Substitutions in a minibinder for a Psychrobacter PrtN family protein

The target is a pyocin activator PrtN family protein from Psychrobacter.

Target sequence: MTDTNTESILIERYQYNPLIPLKLVADDYLPEIKWETLKERARKQDLPFPVVIGGSKNRSTYHVNVKSLARWIDKVSADADKDHLSMQA

Starting minibinder: SYSEEQEELFELLELAREYFEQGKVYYSMRLLIIVLSELRKAGASEEEVDALKAEVREFKRSGRYSSEEAERFFAEAERMIRRL

Computed backbone of the complex, before any changes:
Amino acid sequence: MTDTNTESILIERYQYNPLIPLKLVADDYLPEIKWETLKERARKQDLPFPVVIGGSKNRSTYHVNVKSLARWIDKVSADADKDHLSMQA
Amino acid sequence: SYSEEQEELFELLELAREYFEQGKVYYSMRLLIIVLSELRKAGASEEEVDALKAEVREFKRSGRYSSEEAERFFAEAERMIRRL
Repeated sequence: MTDTNTESILIERYQYNPLIPLKLVADDYLPEIKWETLKERARKQDLPFPVVIGGSKNRSTYHVNVKSLARWIDKVSADADKDHLSMQA
Repeated sequence: SYSEEQEELFELLELAREYFEQGKVYYSMRLLIIVLSELRKAGASEEEVDALKAEVREFKRSGRYSSEEAERFFAEAERMIRRL
């Protein structure tokens, strides 16, 4: 039986690497935010998912854990479902 | 001497090059396509950008990742950034 949960979909999309470059995540899910702003928000942990910051002092790297991304996607989906049900009442 | 926009594109292109060197070709080519899309928005030739994007997409699909061809892609994108 094929596993179709959000995490499995994301793992396949991002080539079975659990740490996804922040720029790619943003291009897919937050396309309107400029790279410099993404980096600033990442350093403040002010994005809707945690950002793993690494690299050297001269060159930071920014990645998103696939599980964290999946949790965020599931949350926004659940919020939309709640809103939809409210409008059906 | 480069604008803020050119500096960001150079940074993303350098990141694409680094992922390629790590063997993370999917990440590299995705970043390169992003750089090319931004170049189109910034006023680079649509014909040149679209042609290179098509080559990069085919390279990504092919599974045969020649370093020489990837370096050509990076060099072409770099030239386009400098001309902005």

Every structure and binding outcome here comes from prediction, and none has been measured.

1. Q: Is Glu11Trp tolerated without loss of affinity? A: No, predicted affinity falls sharply. In the starting design, our first parent, Glu11 sits on the binder's first helix, hydrogen-bonding to the target's Trp35 and forming a salt bridge with its Lys39, despite the like charge of Glu36 nearby. Tryptophan is bulky and uncharged, so it probably cannot fill that role. The mutant has no reliable modelled pose to inspect.

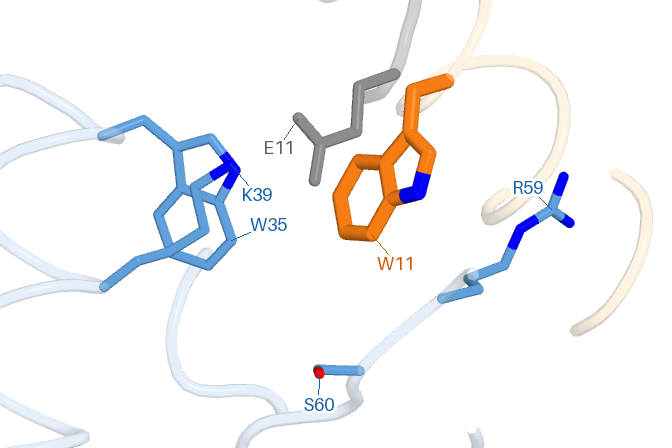
Glu11Trp near the target's Trp35 and Lys39, with the old side chain in gray, the new one in orange and target residues in blue. The close-ups each come from a single predicted structure, whose polar contacts are dashed; the discussion ignores those that don't recur across predictions.

2. Q: I'm worried Tyr27Asn might wreck binding. Should I be? A: Yes, binding is predicted to worsen greatly. Tyr27, on the binder's second helix, rests against the target's Asn17, Pro21 and Leu24 and hydrogen-bonds to the backbone of Tyr14 and Leu19. The mutant finds no convincing placement, plausibly because a small polar amide cannot cover the surface that the ring did.

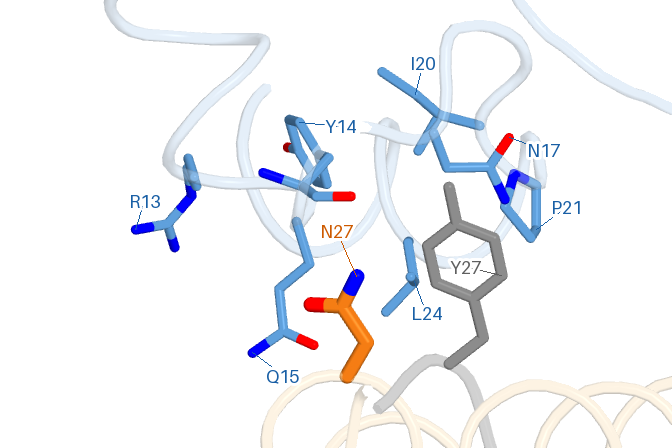
Tyr27Asn, shown with target residues including Tyr14, Asn17, Pro21 and Leu24.

3. Q: How's binding affected by Glu14Asp? A: It isn't, really, in the prediction. Glu14, on the binder's first helix, forms a salt bridge with Arg59 in a target loop. The shorter aspartate keeps the charge but makes no lasting contact, while the binder's Glu8 gains a hydrogen bond to the backbone of the target's Trp35. This salt bridge looks dispensable, and the parent stays.

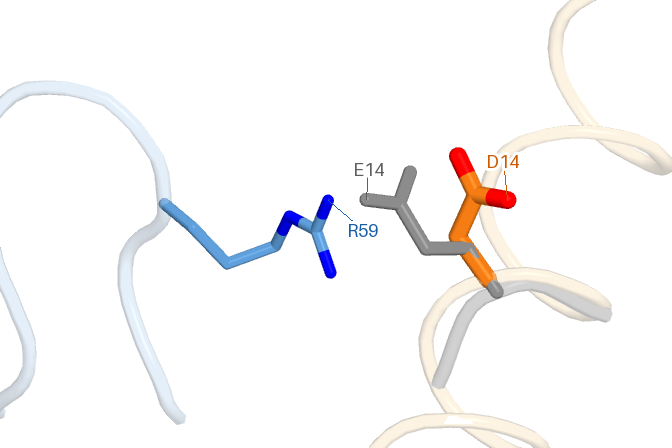
Glu14Asp beside the target's Arg59.

4. Q: Is Tyr27Ile tolerated without loss of affinity? A: No, much of the predicted affinity is lost. Isoleucine still touches the target's Asn17 and Leu24, and its backbone hydrogen-bonds to Gln15, but the Pro21 contact and tyrosine's hydrogen bonds disappear. The binder's Glu11 and Leu12 also let go of the target's Trp35, although Glu8 gains a salt bridge with Lys39. Hydrophobicity alone seems insufficient here: a branched side chain lacks a ring's reach and flat face.

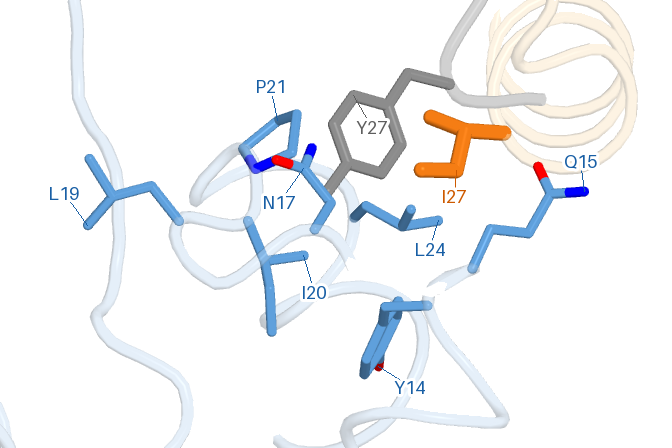
Tyr27Ile among target residues including Gln15, Asn17, Pro21 and Leu24.

5. Q: Should I worry that Leu15Met might wreck binding? A: No, it is predicted to enhance it. Leu15, on the binder's first helix, has no consistent contact with the target, whereas methionine settles against the target's Trp35. Its longer, flexible side chain probably reaches the indole where leucine falls short, and sulfur pairs well with aromatic rings. This mutant becomes the parent.

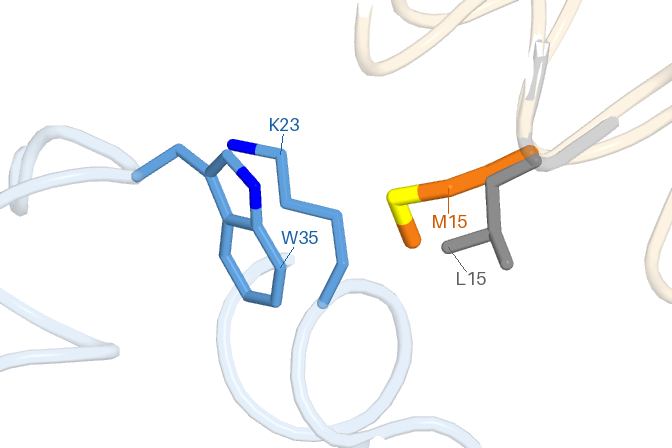
Leu15Met with the target's Lys23 and Trp35.

6. Q: How's binding affected by Tyr26Glu? A: Negatively, according to the prediction. Tyr26, on the binder's second helix, lies against the target's Tyr14 and Gln15 and hydrogen-bonds to the backbone of Arg13. Glutamate keeps only the Gln15 contact, and the binder's Arg30 loses its salt bridge with the target's Asp27. The likely cost is the missing ring and hydroxyl, since a carboxylate can neither cover as much surface nor donate a hydrogen bond.

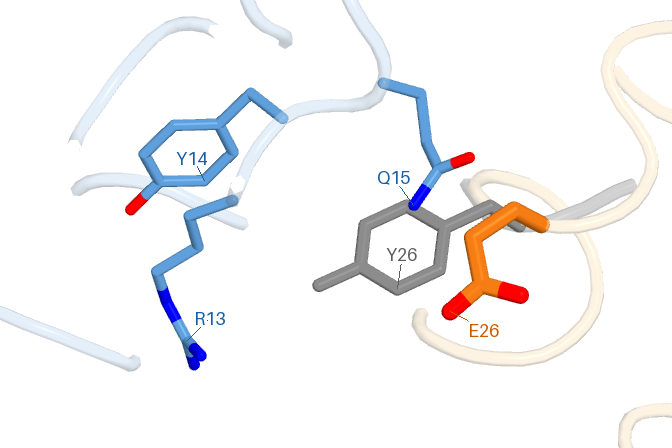
Tyr26Glu next to the target's Arg13, Tyr14 and Gln15.

7. Q: Is Tyr19Asn tolerated without loss of affinity? A: No, computed affinity drops steeply. Tyr19, on the binder's first helix, leans on the target's Pro21 and hydrogen-bonds to His63, both in strands. Asparagine bonds to the target's Asn17 instead, and the pose shifts. The binder's Glu8 takes over from Glu11 at Trp35 and Lys39, and its Glu7 meets Arg59. Tyr19 thus appears to help hold the helix in register.

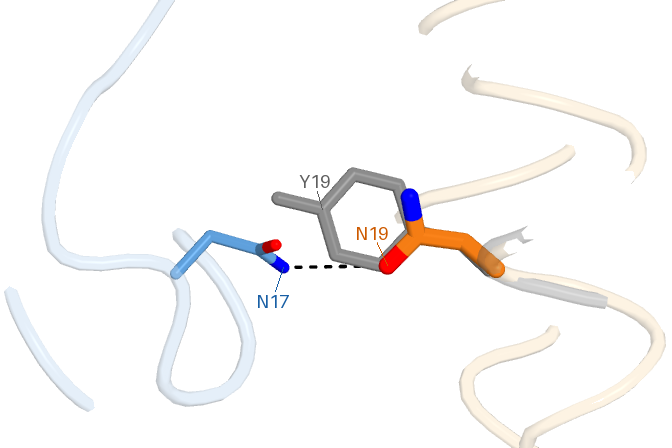
Tyr19Asn near the target's Asn17, with the old binder laid onto the new pose.

8. Q: I'm worried Tyr19Phe might wreck binding. Should I be? A: Yes, predicted binding is far weaker. Phenylalanine keeps the contact with the target's Pro21 but has no hydroxyl to offer His63. The binder's Tyr26 also loses its bond to the target's Arg13 backbone, and Leu31 leaves Leu24, while Glu8 gains a bond to the Trp35 backbone. Since only the hydroxyl is removed, its link to His63 looks important.

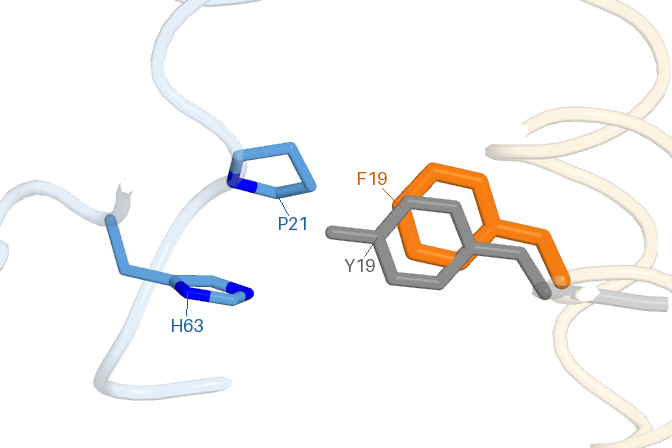
Tyr19Phe with the target's Pro21 and His63.

9. Q: How's binding affected by Glu11Asn? A: Very negatively in the model, which gives no trustworthy pose. Asparagine can form hydrogen bonds, but it is shorter than glutamate and neutral. The parent's links to the target's Trp35 and Lys39 probably need reach, negative charge or both, so polarity alone falls short.

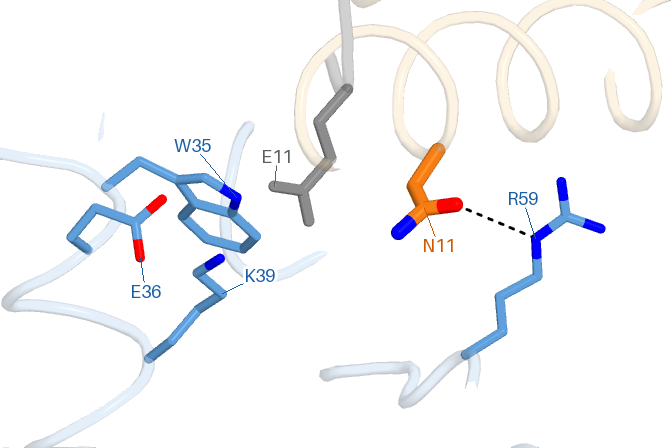
Glu11Asn near the target's Trp35, Glu36 and Lys39.

10. Q: Is Glu18Tyr tolerated without loss of affinity? A: Yes, with predicted affinity about unchanged. Glu18, on the binder's first helix, both touches the target's Arg59 and forms a salt bridge with it. Tyrosine gives up the charge pairing but stays in contact. Aromatic rings often sit well against arginine, which may make up the difference. With no clear gain, the parent keeps Glu18.

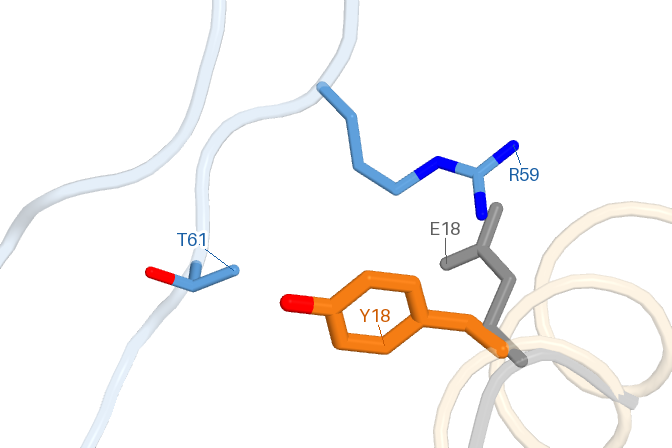
Glu18Tyr beside the target's Arg59 and Thr61.

11. Q: Should I worry that Arg30Leu might wreck binding? A: Yes, binding is expected to suffer badly. Arg30, on the binder's second helix, rests on the target's Leu24 and forms salt bridges with Asp27 and Asp28, though it also lies near the positive Arg13. Leucine keeps only the Leu24 contact. Pairing with that acidic patch seems to be worth much more than escaping any repulsion from Arg13.

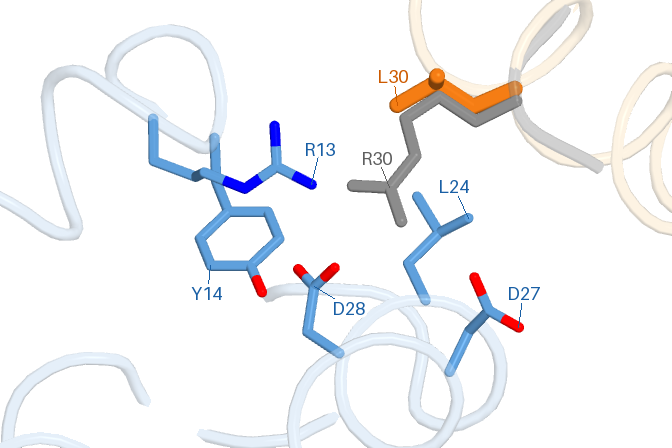
Arg30Leu with target residues including Arg13, Leu24, Asp27 and Asp28.

12. Q: How's binding affected by Glu14Lys? A: Negatively, and by a wide predicted margin. In the current parent, the binder's Glu14 only grazes the target's Arg59. Lysine lies against that arginine, bringing like charges together. Given the neutral result with aspartate, repulsion is a likelier cause than a lost contact. Even a position that contributes little can apparently do harm.

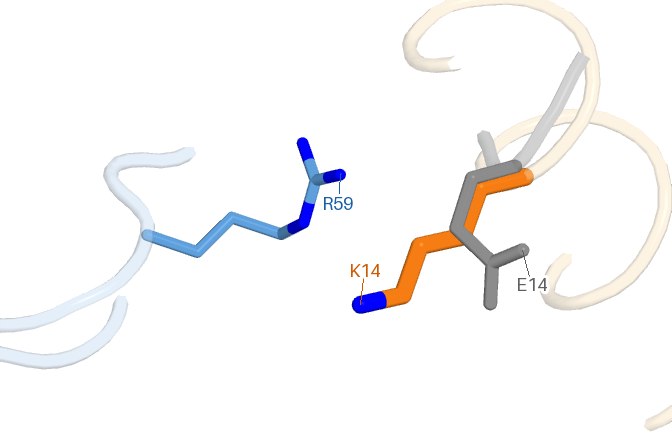
Glu14Lys next to the target's Arg59.

13. Q: Is Glu11Arg tolerated without loss of affinity? A: No, modelled affinity is much lower. Arginine loses glutamate's hydrogen bond to the target's Trp35 and puts a positive charge near Lys39, in place of a salt bridge. The binder's Glu8 picks up both partners and Tyr27 gains a bond to the target's Asn17 backbone, but Met15 comes off Trp35. Glu8 appears to be a poor stand-in for Glu11.

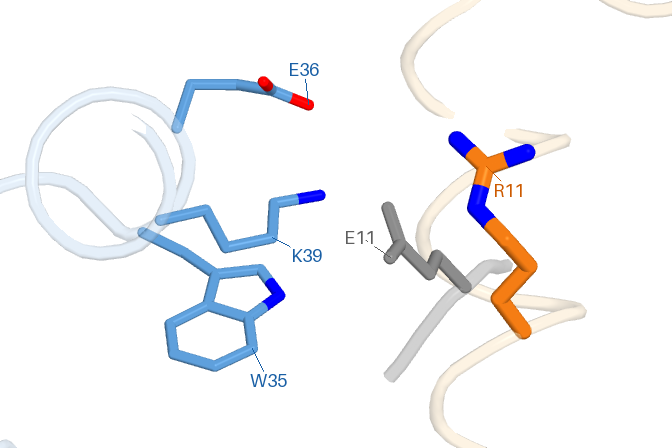
Glu11Arg with the target's Trp35, Glu36 and Lys39.

14. Q: I'm worried Glu11Lys might wreck binding. Should I be? A: Yes, the predicted loss is large. Lysine finds no stable partner, not even the target's acidic Glu36. The binder's Glu8 and Tyr27 gain the same contacts as in the arginine mutant, while both Leu12 and Met15 leave the target's Trp35. The common thread at position 11 seems to be the missing carboxylate, which may also position its neighbors against that tryptophan.

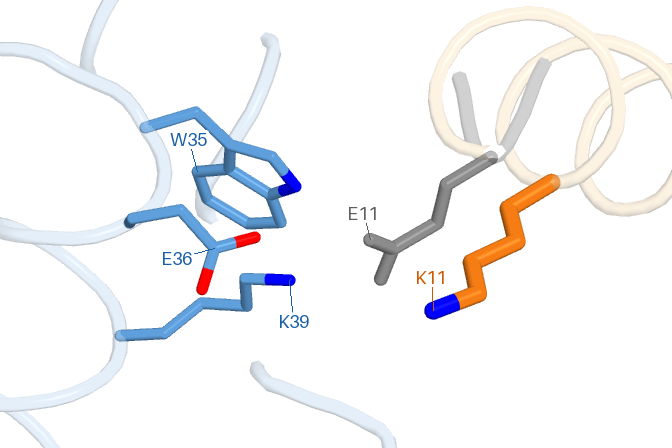
Glu11Lys near the target's Trp35, Glu36 and Lys39.

15. Q: How's binding affected by Tyr19Thr? A: Severely for the worse in the prediction, with no dependable pose. Threonine has a hydroxyl, but on a side chain probably too short to reach the target's His63 or cover Pro21 as tyrosine does. Together with the asparagine and phenylalanine mutants, this suggests the site needs a hydroxyl held out at the end of a ring.

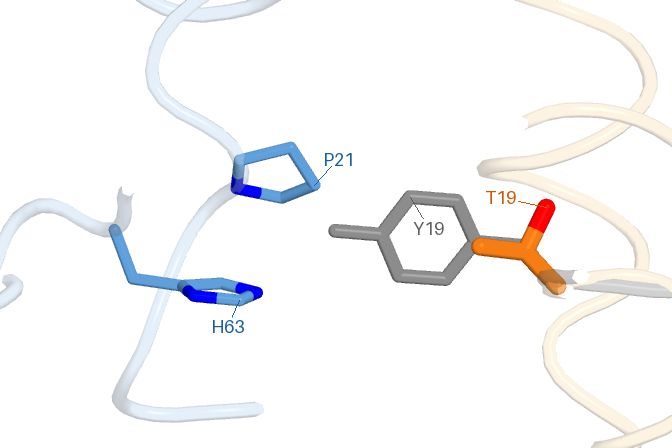
Tyr19Thr near the target's Pro21 and His63, with the mutant laid onto the parent's pose.

16. Q: Is Glu18Lys tolerated without loss of affinity? A: No, predicted affinity declines heavily. The salt bridge with the target's Arg59 gives way to neighboring positive charges, and a new bond from the binder's Glu8 to the target's Trp35 backbone does not make up for it. Because neutral tyrosine is tolerated here, the added positive charge is the probable culprit.

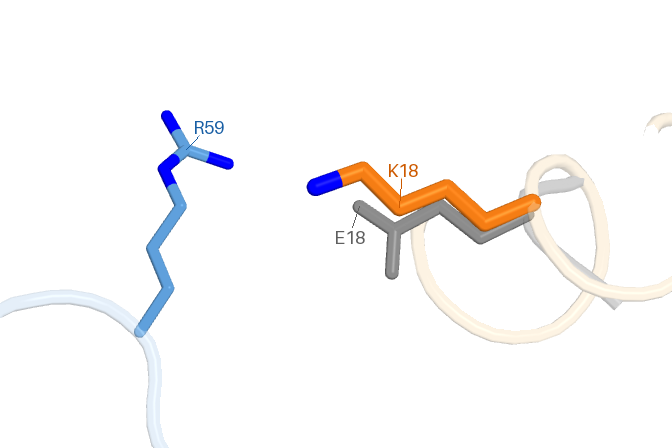
Glu18Lys beside the target's Arg59.

17. Q: Should I worry that Tyr27Phe might wreck binding? A: No, binding is predicted to improve. Phenylalanine gives up the parent's hydrogen bond to the target's Leu19 backbone, keeps the contacts with Asn17, Pro21 and Leu24, and adds one with Tyr14. Further along the binder's second helix, Lys41 gains a salt bridge with the target's Glu32, while Glu38 comes near that same negative charge. Unlike position 19, this site seems to need only the ring, which may seat better without a hydroxyl. The substitution is kept.

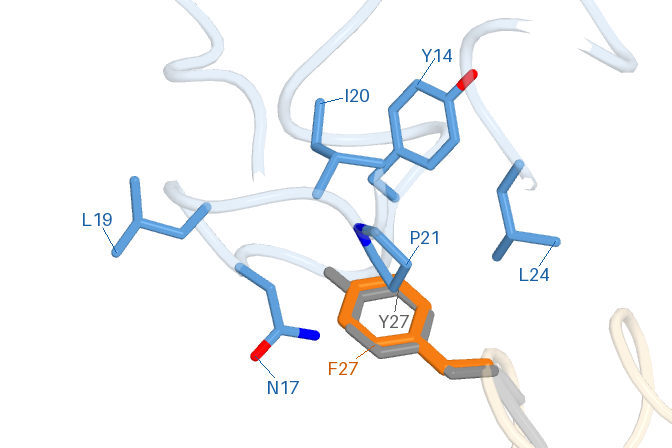
Tyr27Phe among target residues including Tyr14, Asn17, Pro21 and Leu24.

The best design overall is Leu15Met/Tyr27Phe, with a confidently modelled interface and far better predicted binding than the starting design.

Final sequence: SYSEEQEELFELLEMAREYFEQGKVYFSMRLLIIVLSELRKAGASEEEVDALKAEVREFKRSGRYSSEEAERFFAEAERMIRRL

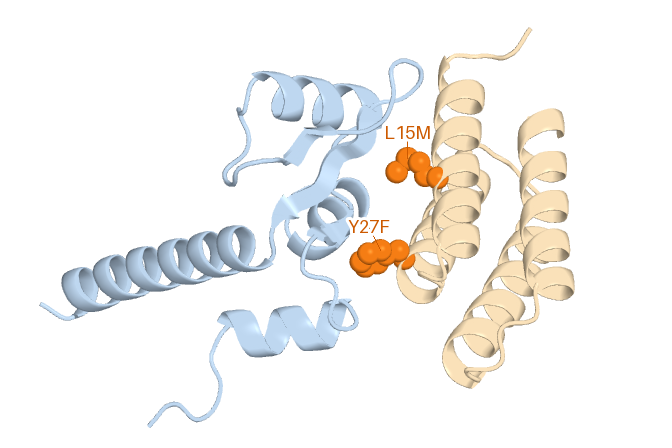
The final complex, with the target in pale blue, the binder in pale orange and the side chains at positions 15 and 27 as orange spheres.

So what does this target want? On the binder's first helix, the predictions favor glutamate at 11 for the target's Trp35 and Lys39, methionine at 15 against Trp35, and tyrosine at 19 spanning Pro21 and His63. On the second, they favor tyrosine at 26 along the target's Arg13 to Gln15, phenylalanine at 27 over Tyr14, Asn17, Pro21 and Leu24, and arginine at 30 for Asp27 and Asp28. The binder's Leu12, Leu31 and Ile34 add packing around the target's Lys23, though none is tested by substitution.

Binder positions 14 and 18 allow some freedom, accepting aspartate and tyrosine respectively, but the predictions argue against positive charge at either, so close to the target's Arg59. They also disfavor removing the charge at 11 or 30, giving up the ring at 26 or 27, and losing the hydroxyl or ring at 19.